# Sequence edits to a minibinder against a DUF3850 domain-containing protein

The target is a DUF3850 domain-containing protein.

Target sequence: MTKSTITREPITHDLKIYPDFFSAVCTGVKRAELRKNDRDYLVGDTLHLMETPRGSCHRTGEYINVTITHIADVGEWMPGYVLLSVEIQELRKAAMDSEPPHVHAQQLRESAK

Starting binder: QRRRLVLVLNIGGKYYRYDPERRELVEIDEDDFPGARYYSAIHRELEEMVEIAAAARPDLSPEEIARKVLRIYAENLEYADERLRARQ

Modelled complex:
Amino acid sequence: MTKSTITREPITHDLKIYPDFFSAVCTGVKRAELRKNDRDYLVGDTLHLMETPRGSCHRTGEYINVTITHIADVGEWMPGYVLLSVEIQELRKAAMDSEPPHVHAQQLRESAK
Amino acid sequence: QRRRLVLVLNIGGKYYRYDPERRELVEIDEDDFPGARYYSAIHRELEEMVEIAAAARPDLSPEEIARKVLRIYAENLEYADERLRARQ
Repeated sequence: MTKSTITREPITHDLKIYPDFFSAVCTGVKRAELRKNDRDYLVGDTLHLMETPRGSCHRTGEYINVTITHIADVGEWMPGYVLLSVEIQELRKAAMDSEPPHVHAQQLRESAK
Repeated sequence: QRRRLVLVLNIGGKYYRYDPERRELVEIDEDDFPGARYYSAIHRELEEMVEIAAAARPDLSPEEIARKVLRIYAENLEYADERLRARQ
């Protein structure tokens, strides 16, 4: 459903992301992002995710760019939030992940890390 | 390894996983997925979603909230992957 027909160029949203979430995005297991709907998110926009430790005002300097592929409006039960589906733009996952990042999964588990 | 992503929540002392093929919650034993909830970034985000939803919708039971969270998250993981891969 089209709510607005005003066309704009895709934009980049600069967002901070905690290191454990950052790692999961980089490995490709985390392809959804819960965010406050306080930005003008549209499918096709870029999230520039900047790794930032919890409790720190200083970023690590690591980042990853992902493209928004779908937007789920969960506002009726999570007011003010959207769930963003994302896809990695760069091959950063392959370059940073030289071995399986989650080799500690117990032999009975089938969970992502 | 080729393990599928398994979304798990602990609600009221019981563990649940989402079965994406049936679109249903399945109660599981703790021994099947011990500790996965505590060490996964995805599980931490799922727990955050549960907290937000519980505060906003106190009329919903914890099980109903878990069902909403696990379903929408799983759907968003699968939907985005297939559409963009097909275009590349």

All structures and effects on binding described here are computed predictions, not measurements.

Step 1. Applied to the starting binder, R44K, E45M, N76Y and Q88T are predicted to be strongly deleterious. Binder Lys44 keeps the salt bridge to target Asp20, but Met45 gives up glutamate's salt bridge to target Lys30 and its hydrogen bond to the Leu34 backbone. Binder Tyr76 leaves target Leu83 and Ser85 for Arg31 and Ala32, and the binder shifts, while its residue 88 remains outside the interface. Lost polar anchoring at 45 and excess bulk at 76 are both plausible causes. The starting binder remains the incumbent.

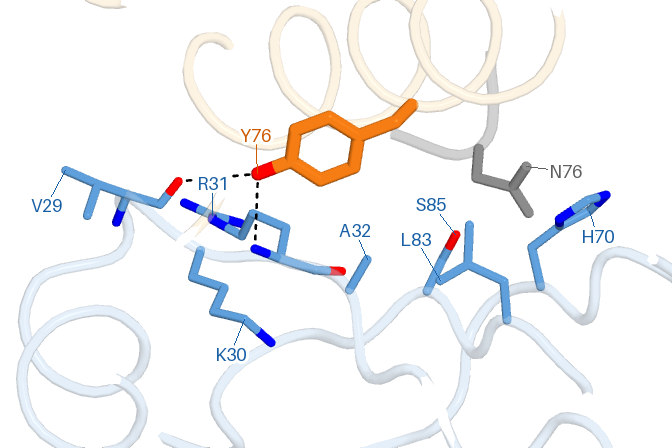
N76Y near target Arg31, Ala32, Leu83 and Ser85, with the old side chain in gray, the new one in orange and target residues in blue. These views use one predicted model apiece and draw its polar contacts as dashes; only those that persist from model to model count as bonds in the text.

Step 2. The combination of I42V, K68E and I72M is expected to reduce affinity. Binder Val42 retains target Lys30 but loses Val29, and Glu68 still lies against target Trp77 despite the charge reversal. In an altered pose, binder Met72 keeps target Trp77 but trades Ala72 and Leu83 for Val74 and Met78. Flexible methionine may fit this hydrophobic patch less well than branched isoleucine, although its effect is not isolated.

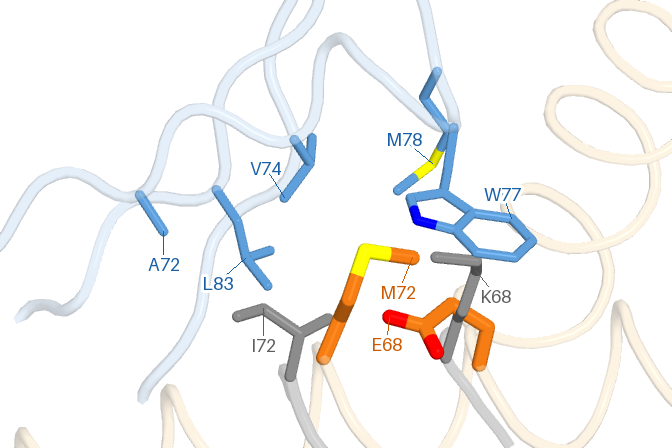
I72M and K68E with target Ala72, Val74, Trp77, Met78 and Leu83.

Step 3. R4P, R57H and N76I are together predicted to be deleterious. Binder residue 4 has no lasting target contact in either form, and His57 adds a hydrogen bond to the target Glu76 backbone. Binder Ile76 still touches target Leu83 and Ser85 but forms no hydrogen bond to the serine, even through its backbone. The binder also moves, so a branched side chain at 76 may obstruct close approach to this target strand.

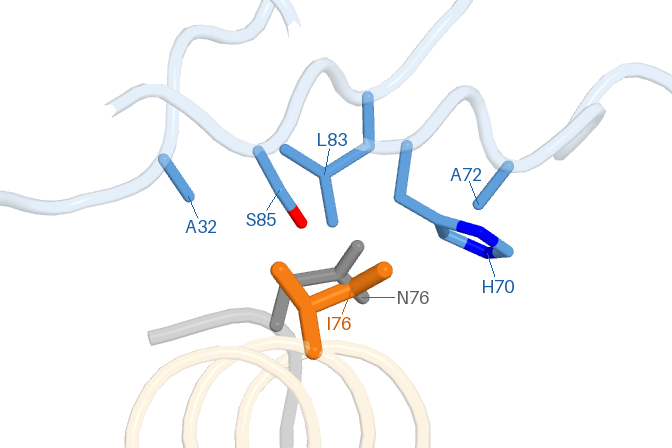
N76I beside target His70, Leu83 and Ser85.

Step 4. I42V alone is predicted to be neutral and is not adopted. The shorter side chain again keeps target Lys30 and loses Val29, with some change in pose. The Val29 contact therefore appears dispensable, which points to K68E, I72M or both as the source of the penalty in step 2.

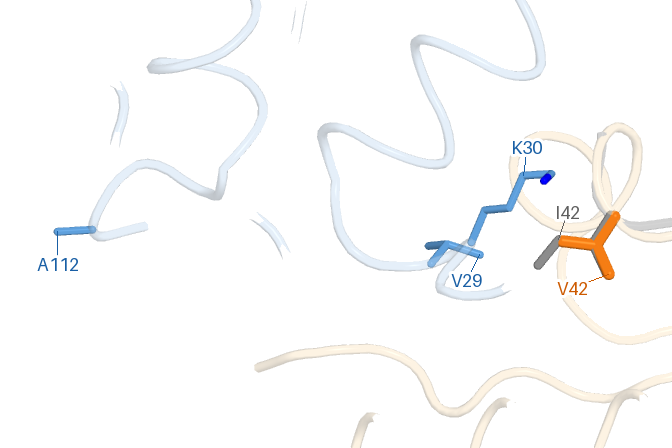
I42V next to target Val29 and Lys30.

Step 5. With L5A, I42M, H43F and L77A, a large reduction in affinity is expected. Binder Met42 touches target Val29 but no longer Lys30, and Ala77 only grazes target Arg31, against which the leucine rests. Binder Ala5 loses a marginal contact with target Val29, and position 43 remains unengaged. Poorer packing along the aliphatic stems of target Lys30 and Arg31 may account for the result.

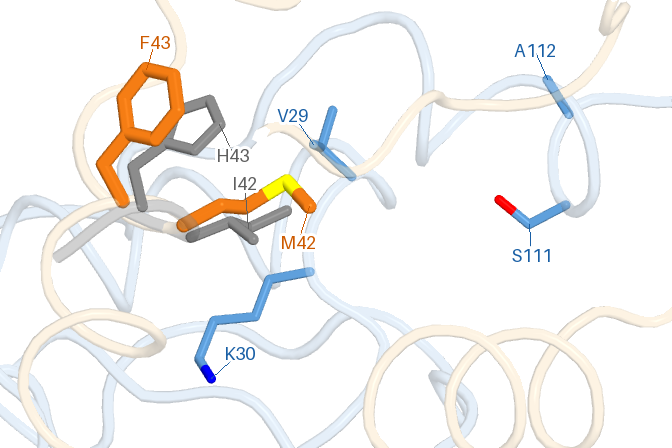
I42M and H43F in the region of target Val29 and Lys30.

Step 6. The set A41K, E48R, N76W and Y79F is predicted to be strongly deleterious, and no reliable bound arrangement emerges. In the incumbent, binder Ala41 sits against target Asp20 and Phe21, Glu48 skims target Leu34, Asn76 bonds to target Ser85, and Tyr79 meets target His70. Much larger residues at 41 and 76 could crowd the interface, but there are no dependable new contacts to confirm this.

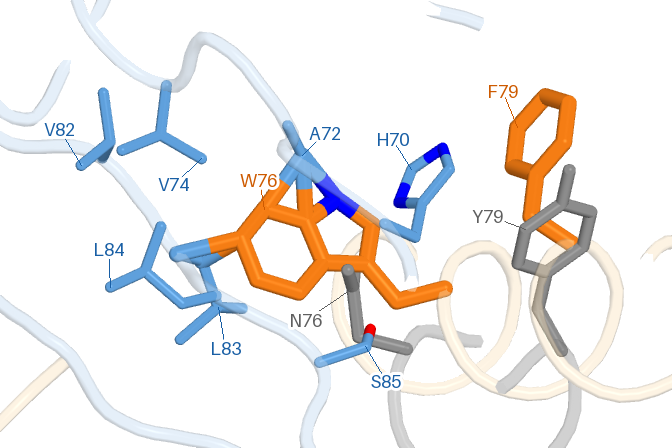
N76W and Y79F with target His70, Leu83 and Ser85.

Step 7. The single edit R57K is expected to reduce affinity. The lysine preserves this binder loop's contact with target Trp77 and even adds a salt bridge to target Glu76. The binder resettles, however: its Leu60 and Ile65 replace Val69 against target Trp77, and its Ile72 moves from target Ala72 and Leu83 to Met78. No individual contact clearly explains the penalty, but an added salt bridge evidently does not guarantee a better prediction.

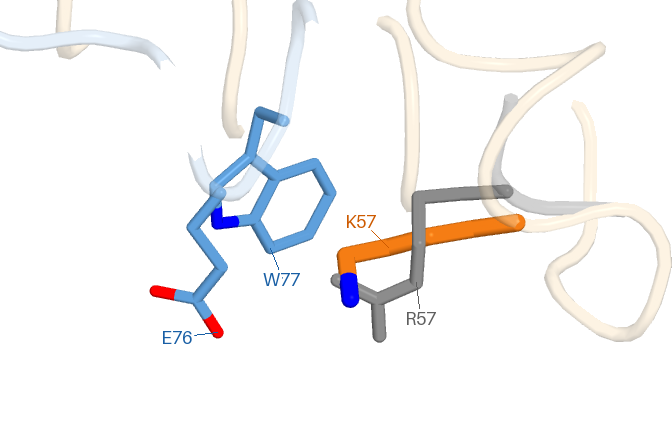
R57K alongside target Glu76 and Trp77.

Step 8. On its own, I72W is predicted to be strongly deleterious. The incumbent's isoleucine, on the second helix, fits among target Ala72, Trp77 and Leu83, whereas the tryptophan variant cannot be placed on the target with confidence. The indole is probably too large for this space, even though its hydrophobic character suits the surroundings.

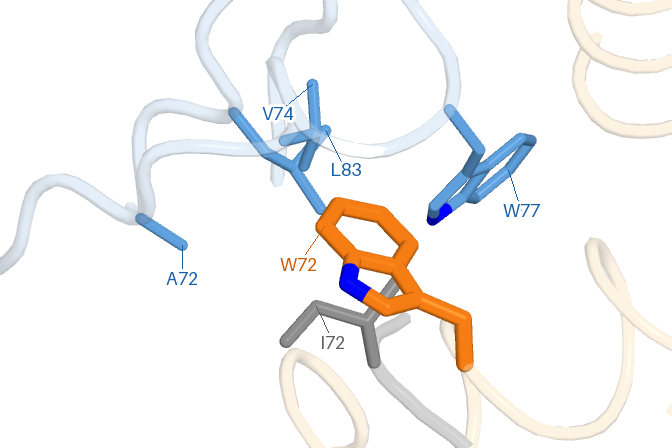
I72W among target Ala72, Val74, Trp77 and Leu83.

Step 9. G35E, Y39I and L77A are expected to reduce affinity sharply. Binder loop positions 35 and 39 make no persistent target contact before or after, while Ala77 loses the leucine's packing against target Arg31 and the pose changes. L77A is shared with step 5, which suggests that Arg31 needs a sizeable nonpolar neighbor, although neither step tests the edit alone.

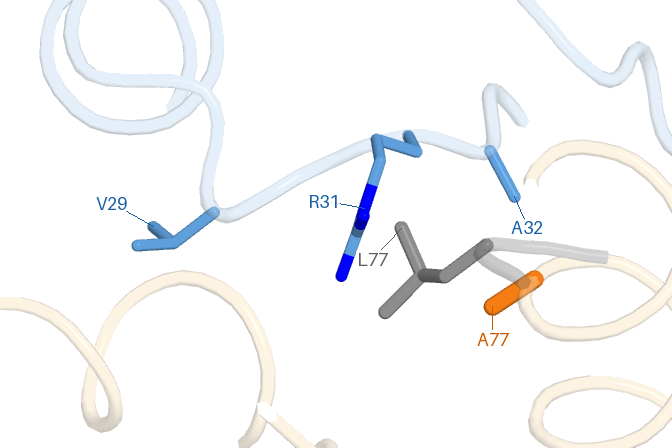
L77A with target Val29, Arg31 and Ala32.

Step 10. For Q88A, the predicted effect is neutral. The pose moves, but neither glutamine nor alanine at the binder's C terminus engages the target steadily, consistent with a position that contributes little. The incumbent is still the starting binder.

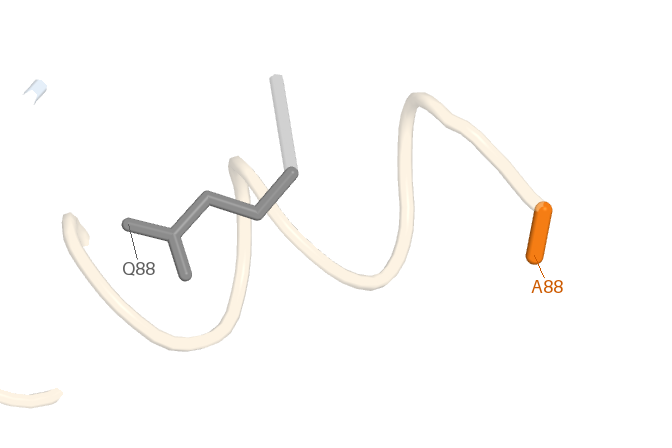
Q88A, with the old binder overlaid on the new pose and no target residue near enough to draw.

Step 11. Y39N is predicted to be beneficial and is carried forward. Binder Tyr39 has no stable target contact, and Asn39 only brushes target Ala24 and Val29. A small polar residue may be easier to accommodate in this loop at the rim of the interface, but such faint contacts do not explain the gain.

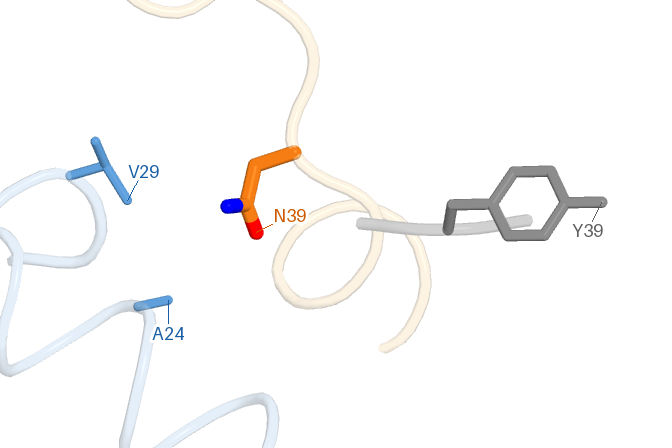
Y39N near target Ala24 and Val29, with the old binder overlaid on the new pose.

Step 12. Together, L5V, I52L and N76A are expected to enhance affinity, and all three join the incumbent. Binder Val5 makes fuller contact with target Val29, Leu52 preserves packing against target Met78 and Tyr81, and Leu60 replaces Val69 against target Trp77. Binder Ala76 loses the side-chain hydrogen bond to target Ser85 but keeps the backbone one, along with the Leu83 contact. Given the results with tyrosine, isoleucine and tryptophan, small size seems to matter more at 76 than side-chain polarity, though the gain cannot be assigned to one edit.

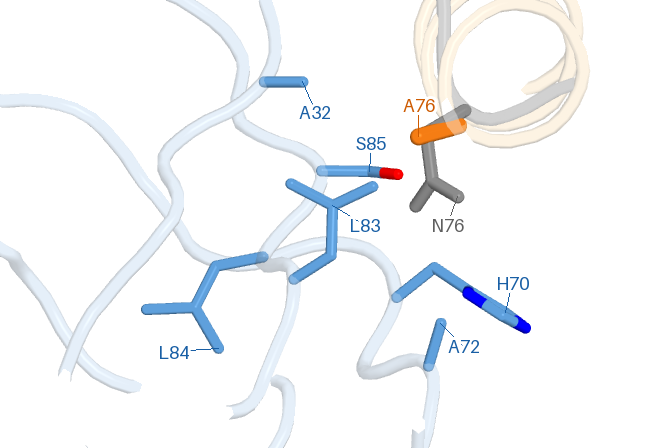
N76A facing target Leu83, Leu84 and Ser85.

Step 13. E45D, E48M and A56V are predicted to be deleterious as a group. Binder Asp45 maintains the salt bridge to target Lys30 but loses both the packing against Leu34 and the hydrogen bond to its backbone. New contacts from binder Met48 to target Tyr81 and from Val56 to target Trp77 do not rescue the variant. Aspartate, one methylene shorter than glutamate, is probably unable to reach both of its partners.

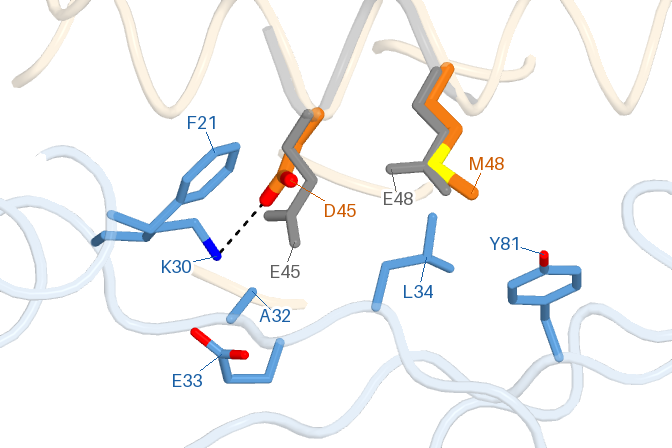
E45D and E48M with target Lys30, Leu34 and Tyr81.

Step 14. I42G, M49L, A80I and D81R are expected to reduce affinity greatly, leaving the binding mode uncertain. In the incumbent, binder Ile42 covers target Val29 and Lys30, Met49 lies against target Leu34 and Met78, and Ala80 and Asp81 meet target Arg31, the latter through a salt bridge. Arginine at 81 would turn that attraction into repulsion, and glycine at 42 would remove packing and could destabilize the first helix. The individual contributions are unresolved.

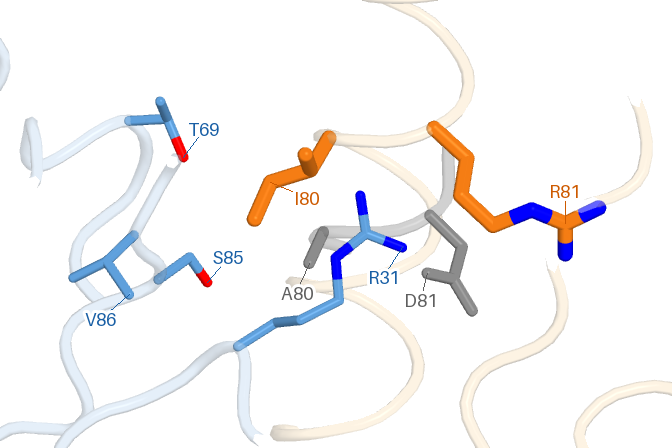
A80I and D81R near target Arg31, Thr69 and Ser85.

Step 15. A56N is predicted to be neutral, so the incumbent keeps its alanine. The asparagine retains contact with target Pro79, touches Trp77 and hydrogen bonds to the backbone of Glu76 and Trp77. Meanwhile, binder Val5 loses target Val29 and binder Arg57 loses target Trp77. These losses, or the cost of desolvating an amide, may offset the new bonds.

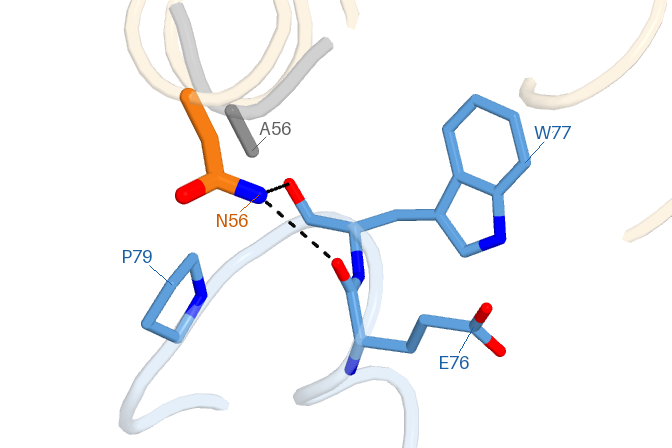
A56N beside target Glu76, Trp77 and Pro79.

Step 16. For L52Q, Y73D and Y79L, the prediction is strongly deleterious, with no well-defined complex. The incumbent uses Leu52 against target Met78 and Tyr81, Tyr73 against target Ala32 and Leu83, and Tyr79 against target His70. Placing an amide and a carboxylate on the first two, largely nonpolar, surfaces is a likely cause, and losing the ring at 79 may contribute.

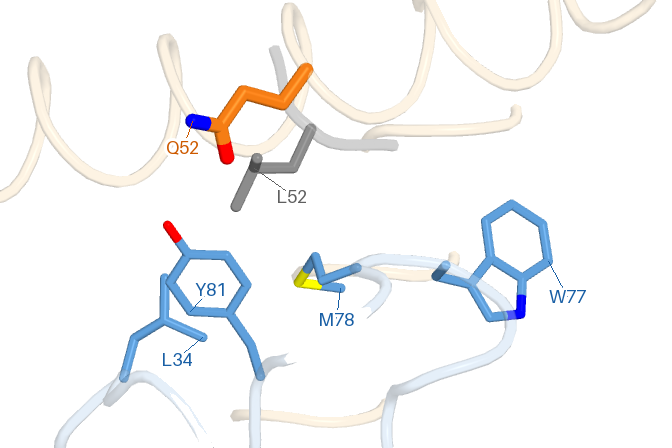
L52Q with target Leu34, Trp77, Met78 and Tyr81, the variant superimposed on the earlier design's pose.

Step 17. Combining A53V, A56N, E82A and R83Y is expected to enhance affinity, and this variant becomes the incumbent. Binder Val53 loses alanine's backbone hydrogen bond with target Trp77 but contacts both Trp77 and Met78, while Asn56 again bonds to that loop's backbone. Binder Tyr83 keeps target Thr69 and adds Glu87, whose salt bridge passes from binder Arg87 to Arg3. Binder position 82 remains unengaged. Since A56N alone is neutral, the gain presumably involves the other edits, perhaps through broader packing at 53 or 83.

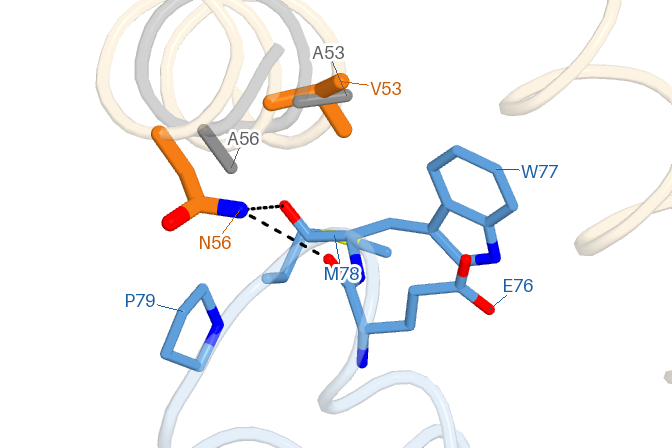
A56N and A53V along target Glu76, Trp77, Met78 and Pro79.

Step 18. R44S, E45D and N56S are predicted to be deleterious. Binder Ser44 still touches target Phe21 but lacks the salt bridge to Asp20, and Asp45 again holds target Lys30 while losing Leu34. Binder Ser56 bonds to the backbone of target Trp77 but no longer Glu76, and the pose shifts. Each edit shortens a polar side chain and drops a partner, suggesting that reach matters along the first helix.

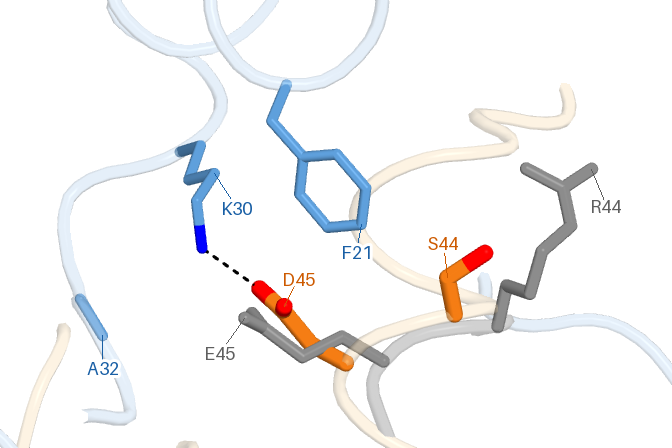
E45D and R44S near target Phe21, Lys30 and Ala32, with the old binder overlaid on the new pose.

Step 19. E48V is expected to leave affinity essentially unchanged and is not retained. Binder Glu48 has no consistent target contact in the incumbent, and valine only just reaches target Leu34. The position appears too peripheral for a small hydrophobic residue to add much.

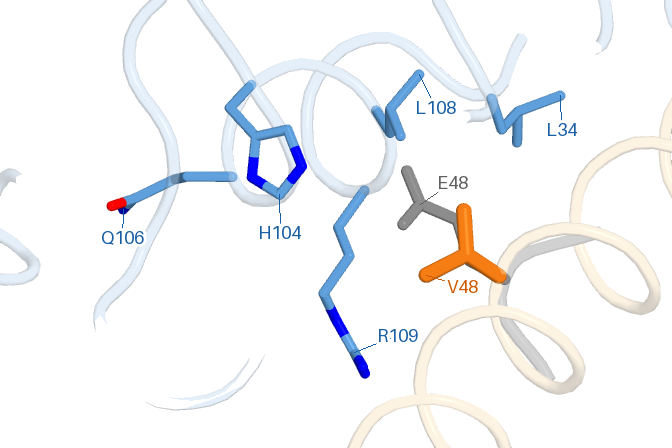
E48V with target Leu34, His104, Gln106, Leu108 and Arg109.

The best design overall is the incumbent from step 17, which carries L5V, Y39N, I52L, A53V, A56N, N76A, E82A and R83Y. It is predicted to bind far better than the starting binder, and its interface is modelled with confidence.

Final binder: QRRRVVLVLNIGGKYYRYDPERRELVEIDEDDFPGARYNSAIHRELEEMVELVAANRPDLSPEEIARKVLRIYAEALEYADAYLRARQ

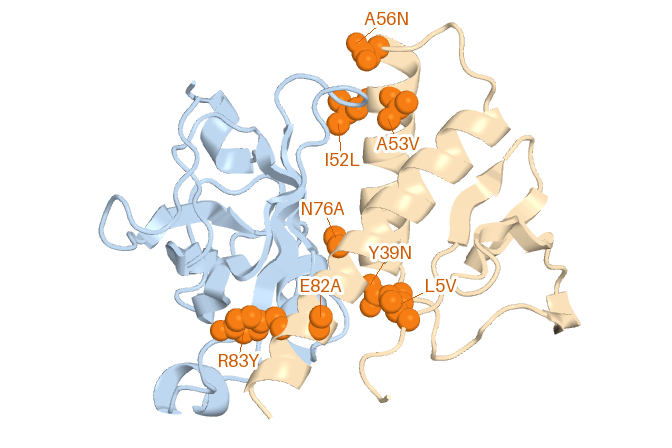
The whole final complex, with the target in pale blue, the binder in pale orange and side chains that differ from the start as orange spheres.

The predictions favor a binder whose two helices cover the target's hydrophobic surface around Leu34, Trp77, Met78, Tyr81 and Leu83. Binder Met49, Leu52, Val53, Ile72 and Tyr73 supply this packing, supported by Leu60 and Lys68 against target Trp77. Position 72 appears to need a medium-sized aliphatic side chain, and position 76 a small one that lets the binder backbone bond to target Ser85. Further along the second helix, Tyr79 meets target His70 and Tyr83 meets target Thr69 and Glu87.

Around this core, the favored polar residues are those able to reach specific partners: binder Arg44 for target Asp20, Glu45 for target Lys30 and the Leu34 backbone, and Asp81 for target Arg31, with binder Leu77 packed alongside. Binder Asn56 bonds to the target backbone but is neutral alone, whereas Asn39 is predicted to help despite minimal contact. Binder position 42 accepts isoleucine or valine, and positions 48 and 88 tolerate the single edits tried.

The predictions disfavor tryptophan at binder position 72 and lysine in place of Arg57, each tested alone. Less directly, the combined edits argue against shortening or neutralizing Glu45, enlarging residue 76, trimming Leu77, reversing the charge of Asp81, and replacing Leu52 or Tyr73 with strongly polar side chains.